Substitutions in a minibinder against an LprI-like domain protein

The target is the lysozyme inhibitor LprI-like N-terminal domain-containing protein from Enterobacterales.

Target sequence: MRRILAVILLYSSFSHSADICHNITTSDQVASCSESKKDLADEYLNKQYSALLSKVNSAYMNDEFLKQEFVKNIKVAQRDWIKFRDSNCQLYSFQIDNKSPAYQTTFNECVAKMSEARGKELAELSGNI

Starting binder sequence: MKEEIKEIIREIEDIELLLAYIYAKLEDNEENRKIKIAIEQIFLQFRKLKEFLRELIKEEENQ

Predicted complex (target, then binder):
């Protein structure tokens, strides 16, 4: 019983220490948190993009021409959106010395915000199909 | 002298990271706009200061 309780407490501590965005007090934590936010938002975006393609494939399974045209248009739109995102986030970070870690940090925050919003847009599109 | 100047640049970059944290937490709205512009001006001032410090390193290397 006491040994099981000790293991549970250790897992709780590890879970808290693994959240690098929870209690930021250092510059290194700022940089690490921004990268984590970008990676999570990119994962969410990629999940929503894959779900959209899957929805189109199933909803248009009996019309191969429209299915392929819809998939093509989705891919073009996403590719163009990624180019816009990256250019926009370069503008967002423009005032920061690009040799500074703060440049990449601010860029990552911008990418995370835009990618999360885009993922919600793709989820909405999927829901309308 | 070169190494001391590099240390100052690193200290500036730590401050820039903390400012980037504040900048990211401020939503883009009318209330925060002036604060975010002030932070952007601080980034530009640090950019200019670091450019000057890097020129001093180059001058020392050429002597």
């Amino acid at each position: 019983m006491r040994r099981i309780l000790a293991v549970i407490l250790l897992y709780s501590s590890f879970s808290h220490s693994a959240d690098i965005c929870h209690n930021i007090t250092t510059s290194d934590q700022v940089a690490s948190c921004s990268e984590s936010k970008k990676d999570l938002a990119d994962e969410y975006l990629n999940k929503q993009y894959s779900a959209l393609l899957s929805k189109v494939n199933s909803a248009y399974m009996n019309d191969e021409f429209l299915k392929q045209e819809f998939v093509k248009n989705i891919k073009v739109a996403q590719r163009d959106w990624i180019k816009f995102r990256d250019s926009n986030c370069q503008l967002y970070s423009f005032q920061i010395d690009n040799k500074s870690p703060a440049y990449q940090t601010t860029f990552n925050e911008c990418v995370a915000k835009m990618s999360e919003a885009r993922g919600k847009e793709l989820a909405e599109l999927s829901g309308n199909i | 002298m070169k190494e001391e100047i590099k240390e100052i640049i690193r200290e500036i970059e730590d401050i820039e990271l903390l400012l980037a944290y504040i900048y990211a937490k401020l939503e883009d709205n009318e209330e925060n706009r002036k604060i975010k512009i002030a932070i952007e001006q601080i980034f530009l001032q640090f950019r200019k200061l670091k450019e000057f410090l890097r020129e001093l390193i180059k001058e020392e290397e050429n002597q």

Every gain, loss or lack of change described here is computed rather than measured, as are the structures.

Trial 1. What does Arg47Tyr + Lys50Arg do to the starting design?

Result: Predicted binding is greatly reduced. Originally, binder Arg47 hydrogen-bonds to the backbone of target Phe94, and binder Lys50 forms a salt bridge with target Asp97. The variant cannot be placed reliably on the target, so its contacts offer no explanation. The starting design remains the incumbent, the best so far.

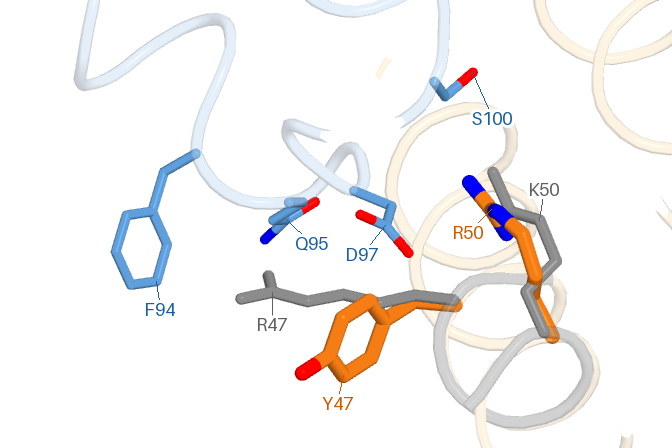
Arg47Tyr + Lys50Arg near target Phe94, Gln95 and Asp97, with old side chains gray, new ones orange and target residues blue. In every panel, a dashed line is a polar contact in that particular model; the discussion ignores those that don't recur across predictions.

Trial 2. How does Ala20Val + Ala24Phe, in the binder's first helix, fare?

Result: The variant is expected to be a stronger binder and becomes the incumbent. Binder Val20 rests against target Ala102, Thr105 and Thr106, which alanine only grazed. Binder Phe24 keeps the contact with target Glu109 and adds Thr106. The larger hydrophobic side chains probably fill spare room, though their contributions cannot be separated here.

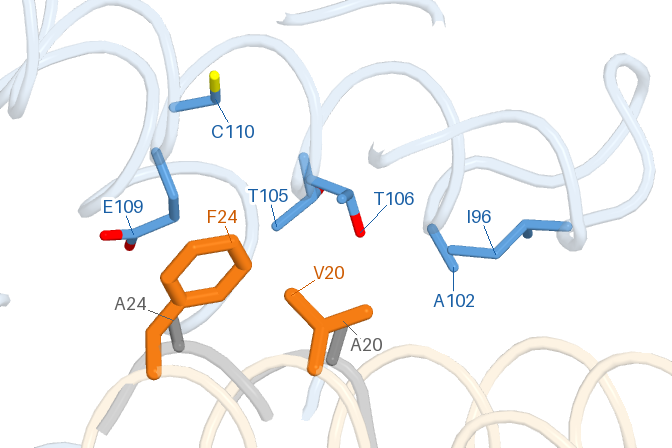
Ala20Val + Ala24Phe beside target Ala102, Thr105, Thr106 and Glu109.

Trial 3. What follows from Leu44Arg + Arg47Lys in the second helix?

Result: Predicted binding is improved, and both substitutions are carried forward. Binder Arg44 lies against target Gln95 as leucine did, but adds a hydrogen bond. Binder Lys47 stays against target Asp97 while giving up the bond to the target's Phe94 backbone. The new bond may help, but neither substitution is tested alone.

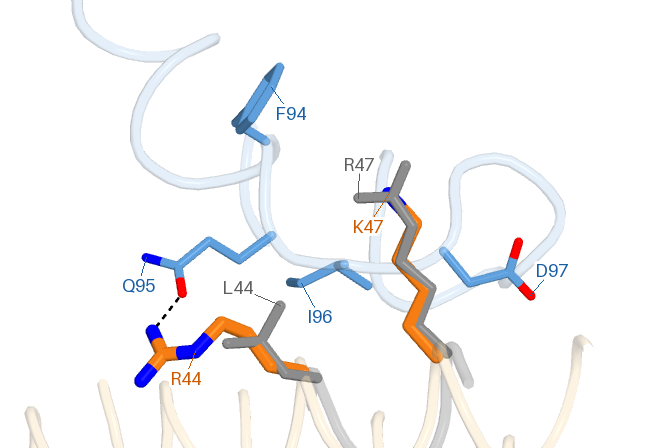
Leu44Arg + Arg47Lys along target Phe94, Gln95, Ile96 and Asp97.

Trial 4. What is the effect of Leu18Trp in the first helix?

Result: This design is expected to be a stronger binder and takes over as the incumbent. Binder Leu18 touched only target Ser27, whereas tryptophan spreads across target Ile24, Thr25, Thr26, Ser27 and Val30. The gain belongs to this one substitution, probably because the broad indole ring buries more surface.

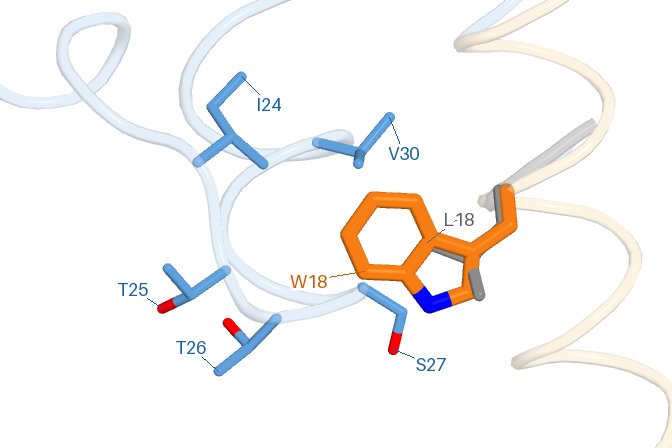
Leu18Trp with target Ile24, Thr25, Thr26, Ser27 and Val30.

Trial 5. How does Asp28His + Arg54Tyr compare with the incumbent?

Result: Predicted binding is reduced. Asp28, in the binder's loop, forms a salt bridge with target Lys113, and binder Arg54 forms another with target Asp97. Histidine makes no lasting contact, and tyrosine only brushes target Lys99. Losing these charge pairs is the likely cost.

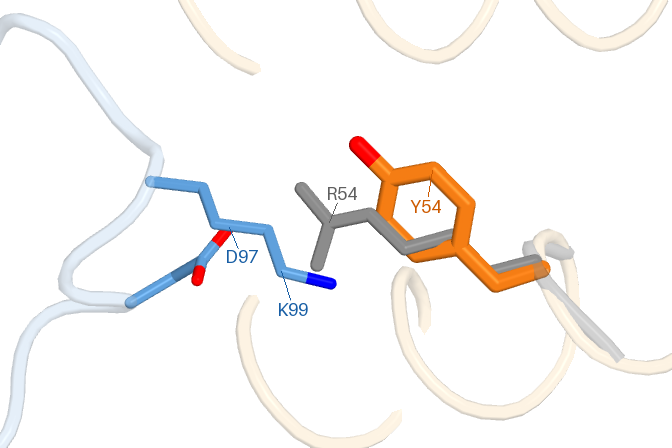
Arg54Tyr near target Asp97 and Lys99.

Trial 6. What happens with Asp14Pro + Phe43Arg, one in each helix?

Result: A weaker binder is expected. Proline removes the hydrogen bond from binder Asp14 to target Ser27, and it tends to disrupt helices. Binder Arg43 still meets target Ile96, but brings a charge to a hydrophobic neighbor. Either change could be responsible.

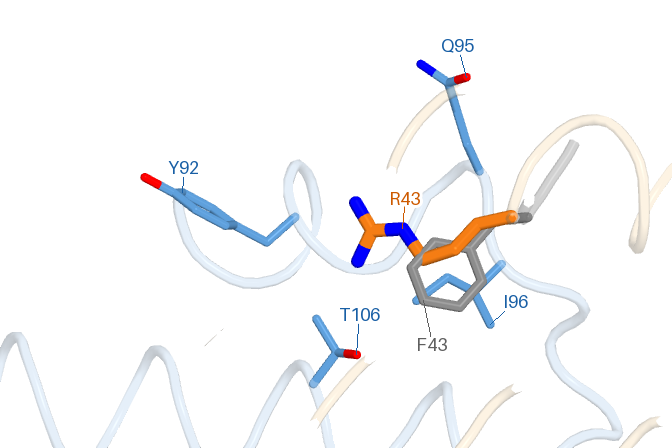
Phe43Arg among target Tyr92, Gln95, Ile96 and Thr106.

Trial 7. What does Leu17Ala + Phe24Asp do in the first helix?

Result: Predicted binding is sharply reduced. Shortening binder Leu17 loses target Pro101, Ala102 and Thr105, leaving only Ser27. Binder Asp24 gains a salt bridge to target Lys37, but loses the ring's contacts with target Thr106 and Cys110 and sits near the like charge of Glu109. Lost packing and repulsion plausibly outweigh the new bridge.

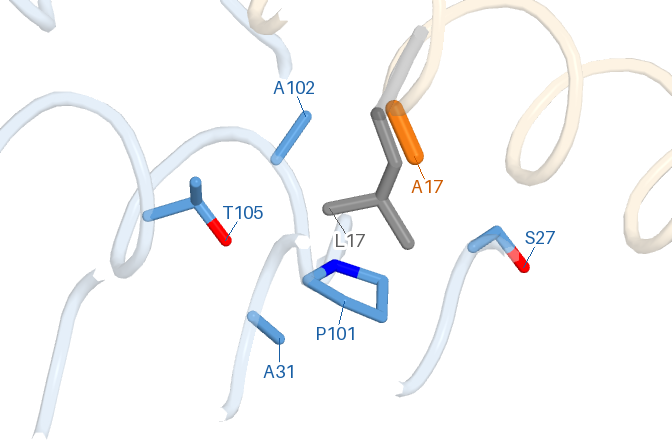
Leu17Ala beside target Ser27, Pro101, Ala102 and Thr105.

Trial 8. How does the design respond to Arg10Lys + Phe24Gly?

Result: It is expected to be a weaker binder. Neither residue at binder position 10 holds a target contact. Glycine at 24 gives up target Thr106, Glu109 and Cys110, and nearby binder Val20 and Tyr23 lose target Thr106 and Tyr92, respectively. The missing ring is the likelier cause, although it is not isolated.

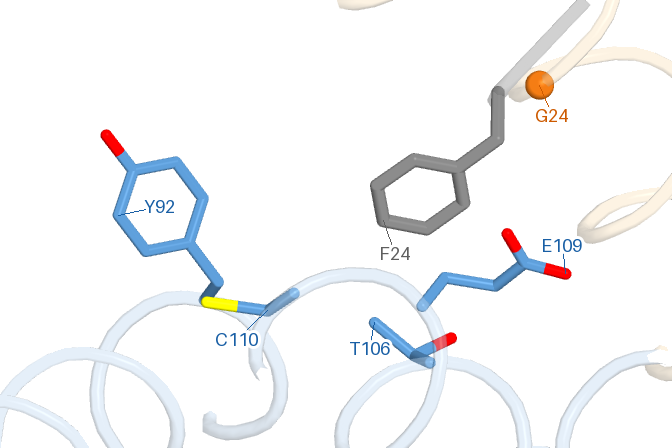
Phe24Gly with target Tyr92, Thr106, Glu109 and Cys110.

Trial 9. What comes of Arg44Leu + Lys50Leu in the second helix?

Result: Predicted binding is essentially unchanged, and the incumbent stays. The leucines still touch target Gln95 and Asp97, without the former hydrogen bond and salt bridge. Binder Lys47 gains a bond to the backbone of target Phe94, which may compensate. Neither lost interaction appears indispensable, a caution against crediting Arg44 alone for trial 3.

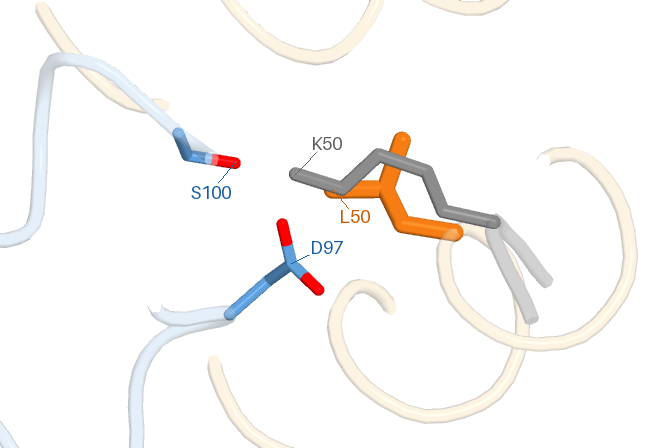
Lys50Leu near target Asp97 and Ser100.

Trial 10. Where does Glu13Tyr + Arg54Gln leave the design?

Result: Predicted binding is reduced. Tyrosine at binder position 13 removes a like charge near target Asp97, keeps target Ser100 and Pro101, and adds Lys99. Binder Gln54, however, loses the salt bridge to target Asp97. Together with trial 5, this suggests that Arg54 matters, though both trials include another substitution.

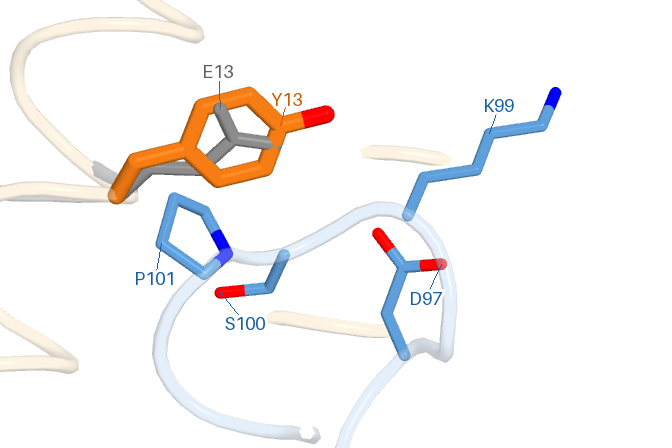
Glu13Tyr beside target Asp97, Lys99, Ser100 and Pro101.

Trial 11. What is the effect of Tyr23Glu in the first helix?

Result: The variant is expected to be a weaker binder. Binder Tyr23 leans on target Tyr92, while glutamate finds no stable partner. The salt bridge from binder Asp28 to target Lys113 also disappears. An aromatic ring seems to suit this aromatic neighbor better than a carboxylate does.

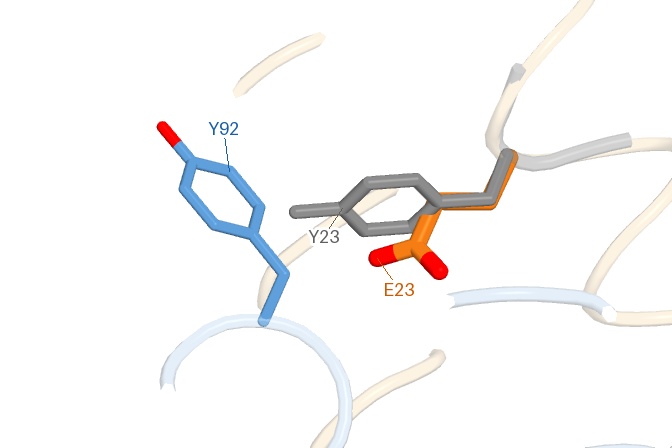
Tyr23Glu next to target Tyr92.

Trial 12. How does Phe24Tyr + Phe43Leu fare?

Result: Predicted binding is reduced. Binder Tyr24 keeps target Thr106 and Glu109 but loses Cys110, and binder Val20 and Tyr23 shed the same contacts as in trial 8. Binder Leu43 still reaches target Ile96. The added hydroxyl may disturb the fit, or the smaller leucine may cover less surface.

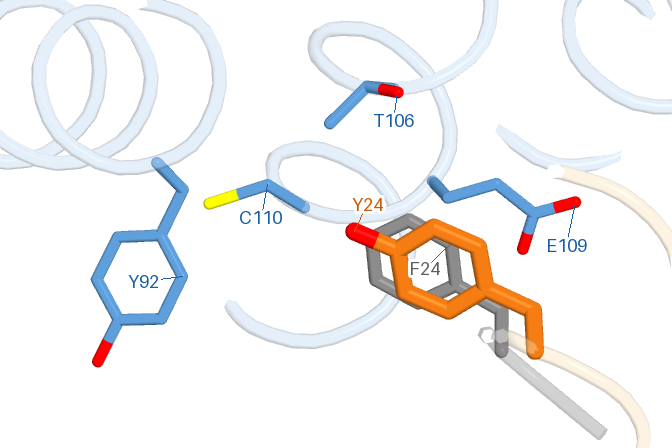
Phe24Tyr among target Tyr92, Thr106, Glu109 and Cys110.

Trial 13. What happens with Glu13Gly + Phe24Leu?

Result: The pair is expected to give a weaker binder. Binder Gly13 scarcely reaches target Ser100 and Pro101, and binder Leu24 retains only target Glu109. Binder Val20, Tyr23 and Asp28 lose contacts too. Both substitutions thin the packing, and glycine may also loosen the helix.

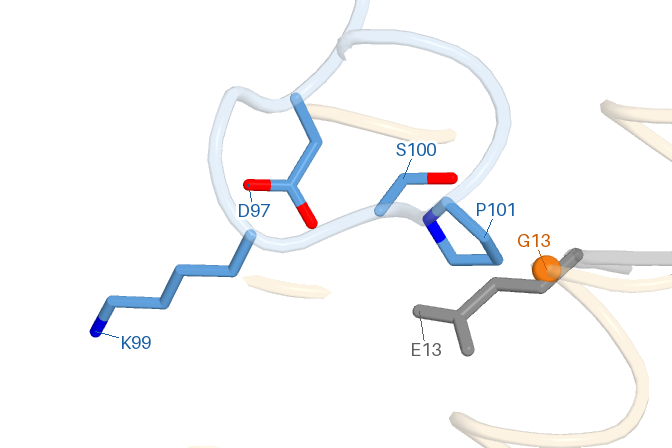
Glu13Gly near target Asp97, Lys99, Ser100 and Pro101.

Trial 14. How does Leu17Val + Phe24Trp compare with the incumbent?

Result: Predicted binding is about the same, so neither substitution is kept. Binder Val17 trades target Thr105 for Val30. Binder Trp24 retains all of phenylalanine's partners and adds target Tyr92 and Lys113. Both changes may be tolerated, or a gain at one site may offset a loss at the other.

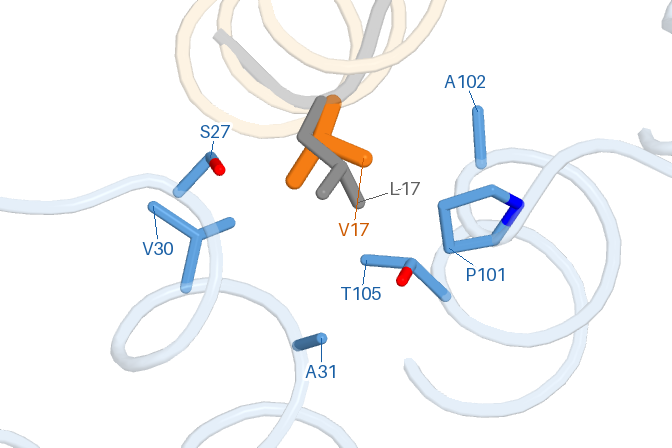
Leu17Val with target Ser27, Val30, Pro101, Ala102 and Thr105.

Trial 15. What does Val20Tyr do?

Result: A much weaker binder is expected. Binder Tyr20 loses target Ala102 but reaches Val30 and hydrogen-bonds to target Glu109. Meanwhile, binder Tyr23 and Asp28 part from target Tyr92 and Lys113. The ring is probably too bulky for this site and displaces its neighbors, despite its own new contacts.

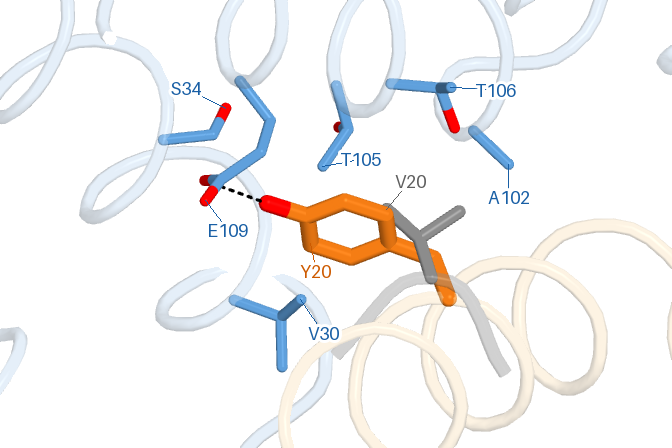
Val20Tyr among target Val30, Ala102, Thr105, Thr106 and Glu109.

Trial 16. What follows from Lys47Tyr in the second helix?

Result: Predicted binding is practically unchanged, and the incumbent keeps Lys47. Either side chain rests against target Asp97, so a positive charge seems unnecessary here. Tyrosine alone may therefore not explain trial 1, although the surrounding design was different then.

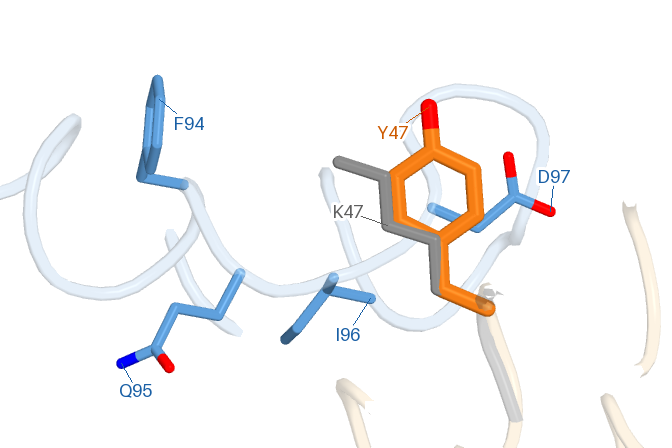
Lys47Tyr along target Phe94, Gln95, Ile96 and Asp97.

Trial 17. How does the design respond to Val20Gly + Arg44Gln?

Result: Predicted binding is greatly reduced. Binder Gly20 gives up target Ala102, Thr105 and Thr106, while binder Gln44 touches target Gln95 without a hydrogen bond. Since trial 9 tolerates losing that bond, the likelier cause is the gap and added flexibility at position 20.

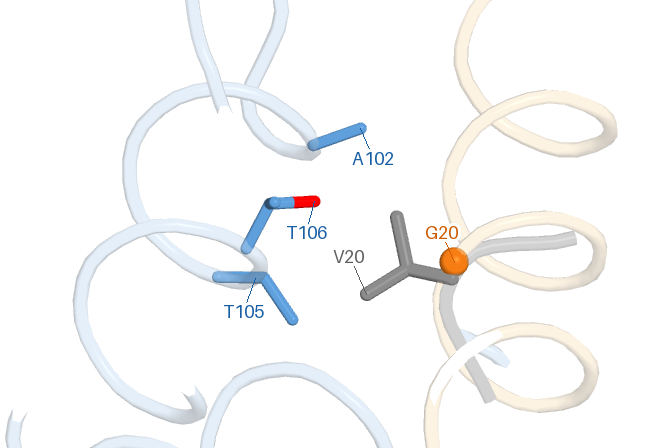
Val20Gly beside target Ala102, Thr105 and Thr106.

Trial 18. What comes of Glu16Tyr + Phe43Trp?

Result: The variant is expected to be a far weaker binder. Binder Tyr16 replaces glutamate's hydrogen bond to target Ser100 with packing against target Ile96, Ser100 and Ala102. Binder Trp43 meets target Ile96, as phenylalanine did. The lost bond or crowding by two larger side chains may be to blame, but the contacts do not clearly explain so large a drop.

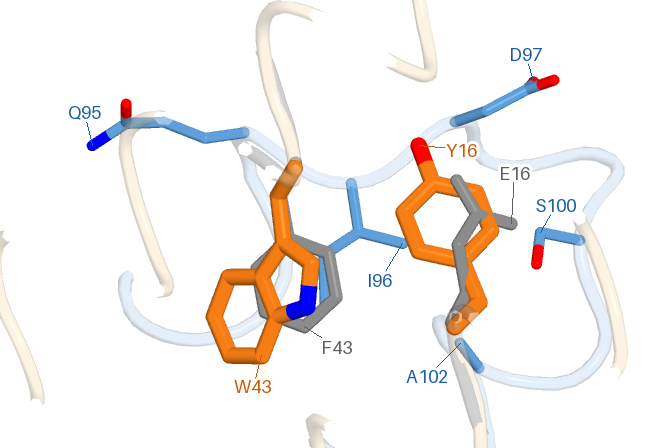
Glu16Tyr + Phe43Trp around target Ile96, Ser100 and Ala102.

The best design overall is the incumbent from trial 4, carrying Leu18Trp + Ala20Val + Ala24Phe + Leu44Arg + Arg47Lys. It is expected to be a much stronger binder than the starting design, and its interface is modelled with confidence.

Final binder sequence: MKEEIKEIIREIEDIELWLVYIYFKLEDNEENRKIKIAIEQIFRQFKKLKEFLRELIKEEENQ

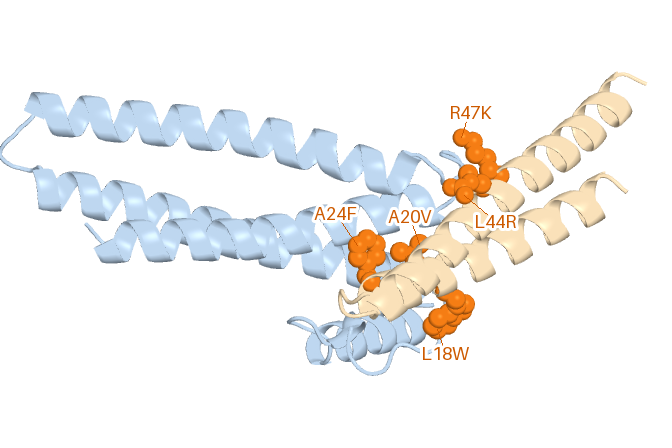
The final complex, with the target pale blue, the binder pale orange and the side chains that differ from the start as orange spheres.

For this target, the predictions favor a first helix with hydrophobic side chains of well-matched size. Binder Trp18 has the most direct support, covering target Ile24 through Ser27 and Val30. Binder position 20 suits a compact valine against target Ala102, Thr105 and Thr106, with leucine, or perhaps valine, nearby at 17. Binder position 23 favors tyrosine against target Tyr92, and binder position 24 favors phenylalanine, or possibly tryptophan, across target Thr106, Glu109 and Cys110.

Around this core, the predictions favor keeping the hydrogen bonds from binder Asp14 and Glu16 to target Ser27 and Ser100, the salt bridges from binder Asp28 and Arg54 to target Lys113 and Asp97, and binder Phe43 against target Ile96. That evidence comes only from paired substitutions. Binder positions 44, 47 and 50 appear more tolerant, although Arg47Tyr + Lys50Arg fares badly in the starting design. The predictions disfavor a bulky ring at binder position 20, acidic residues at 23 or 24, alanine at 17, and glycine or proline along the contact face of the first helix.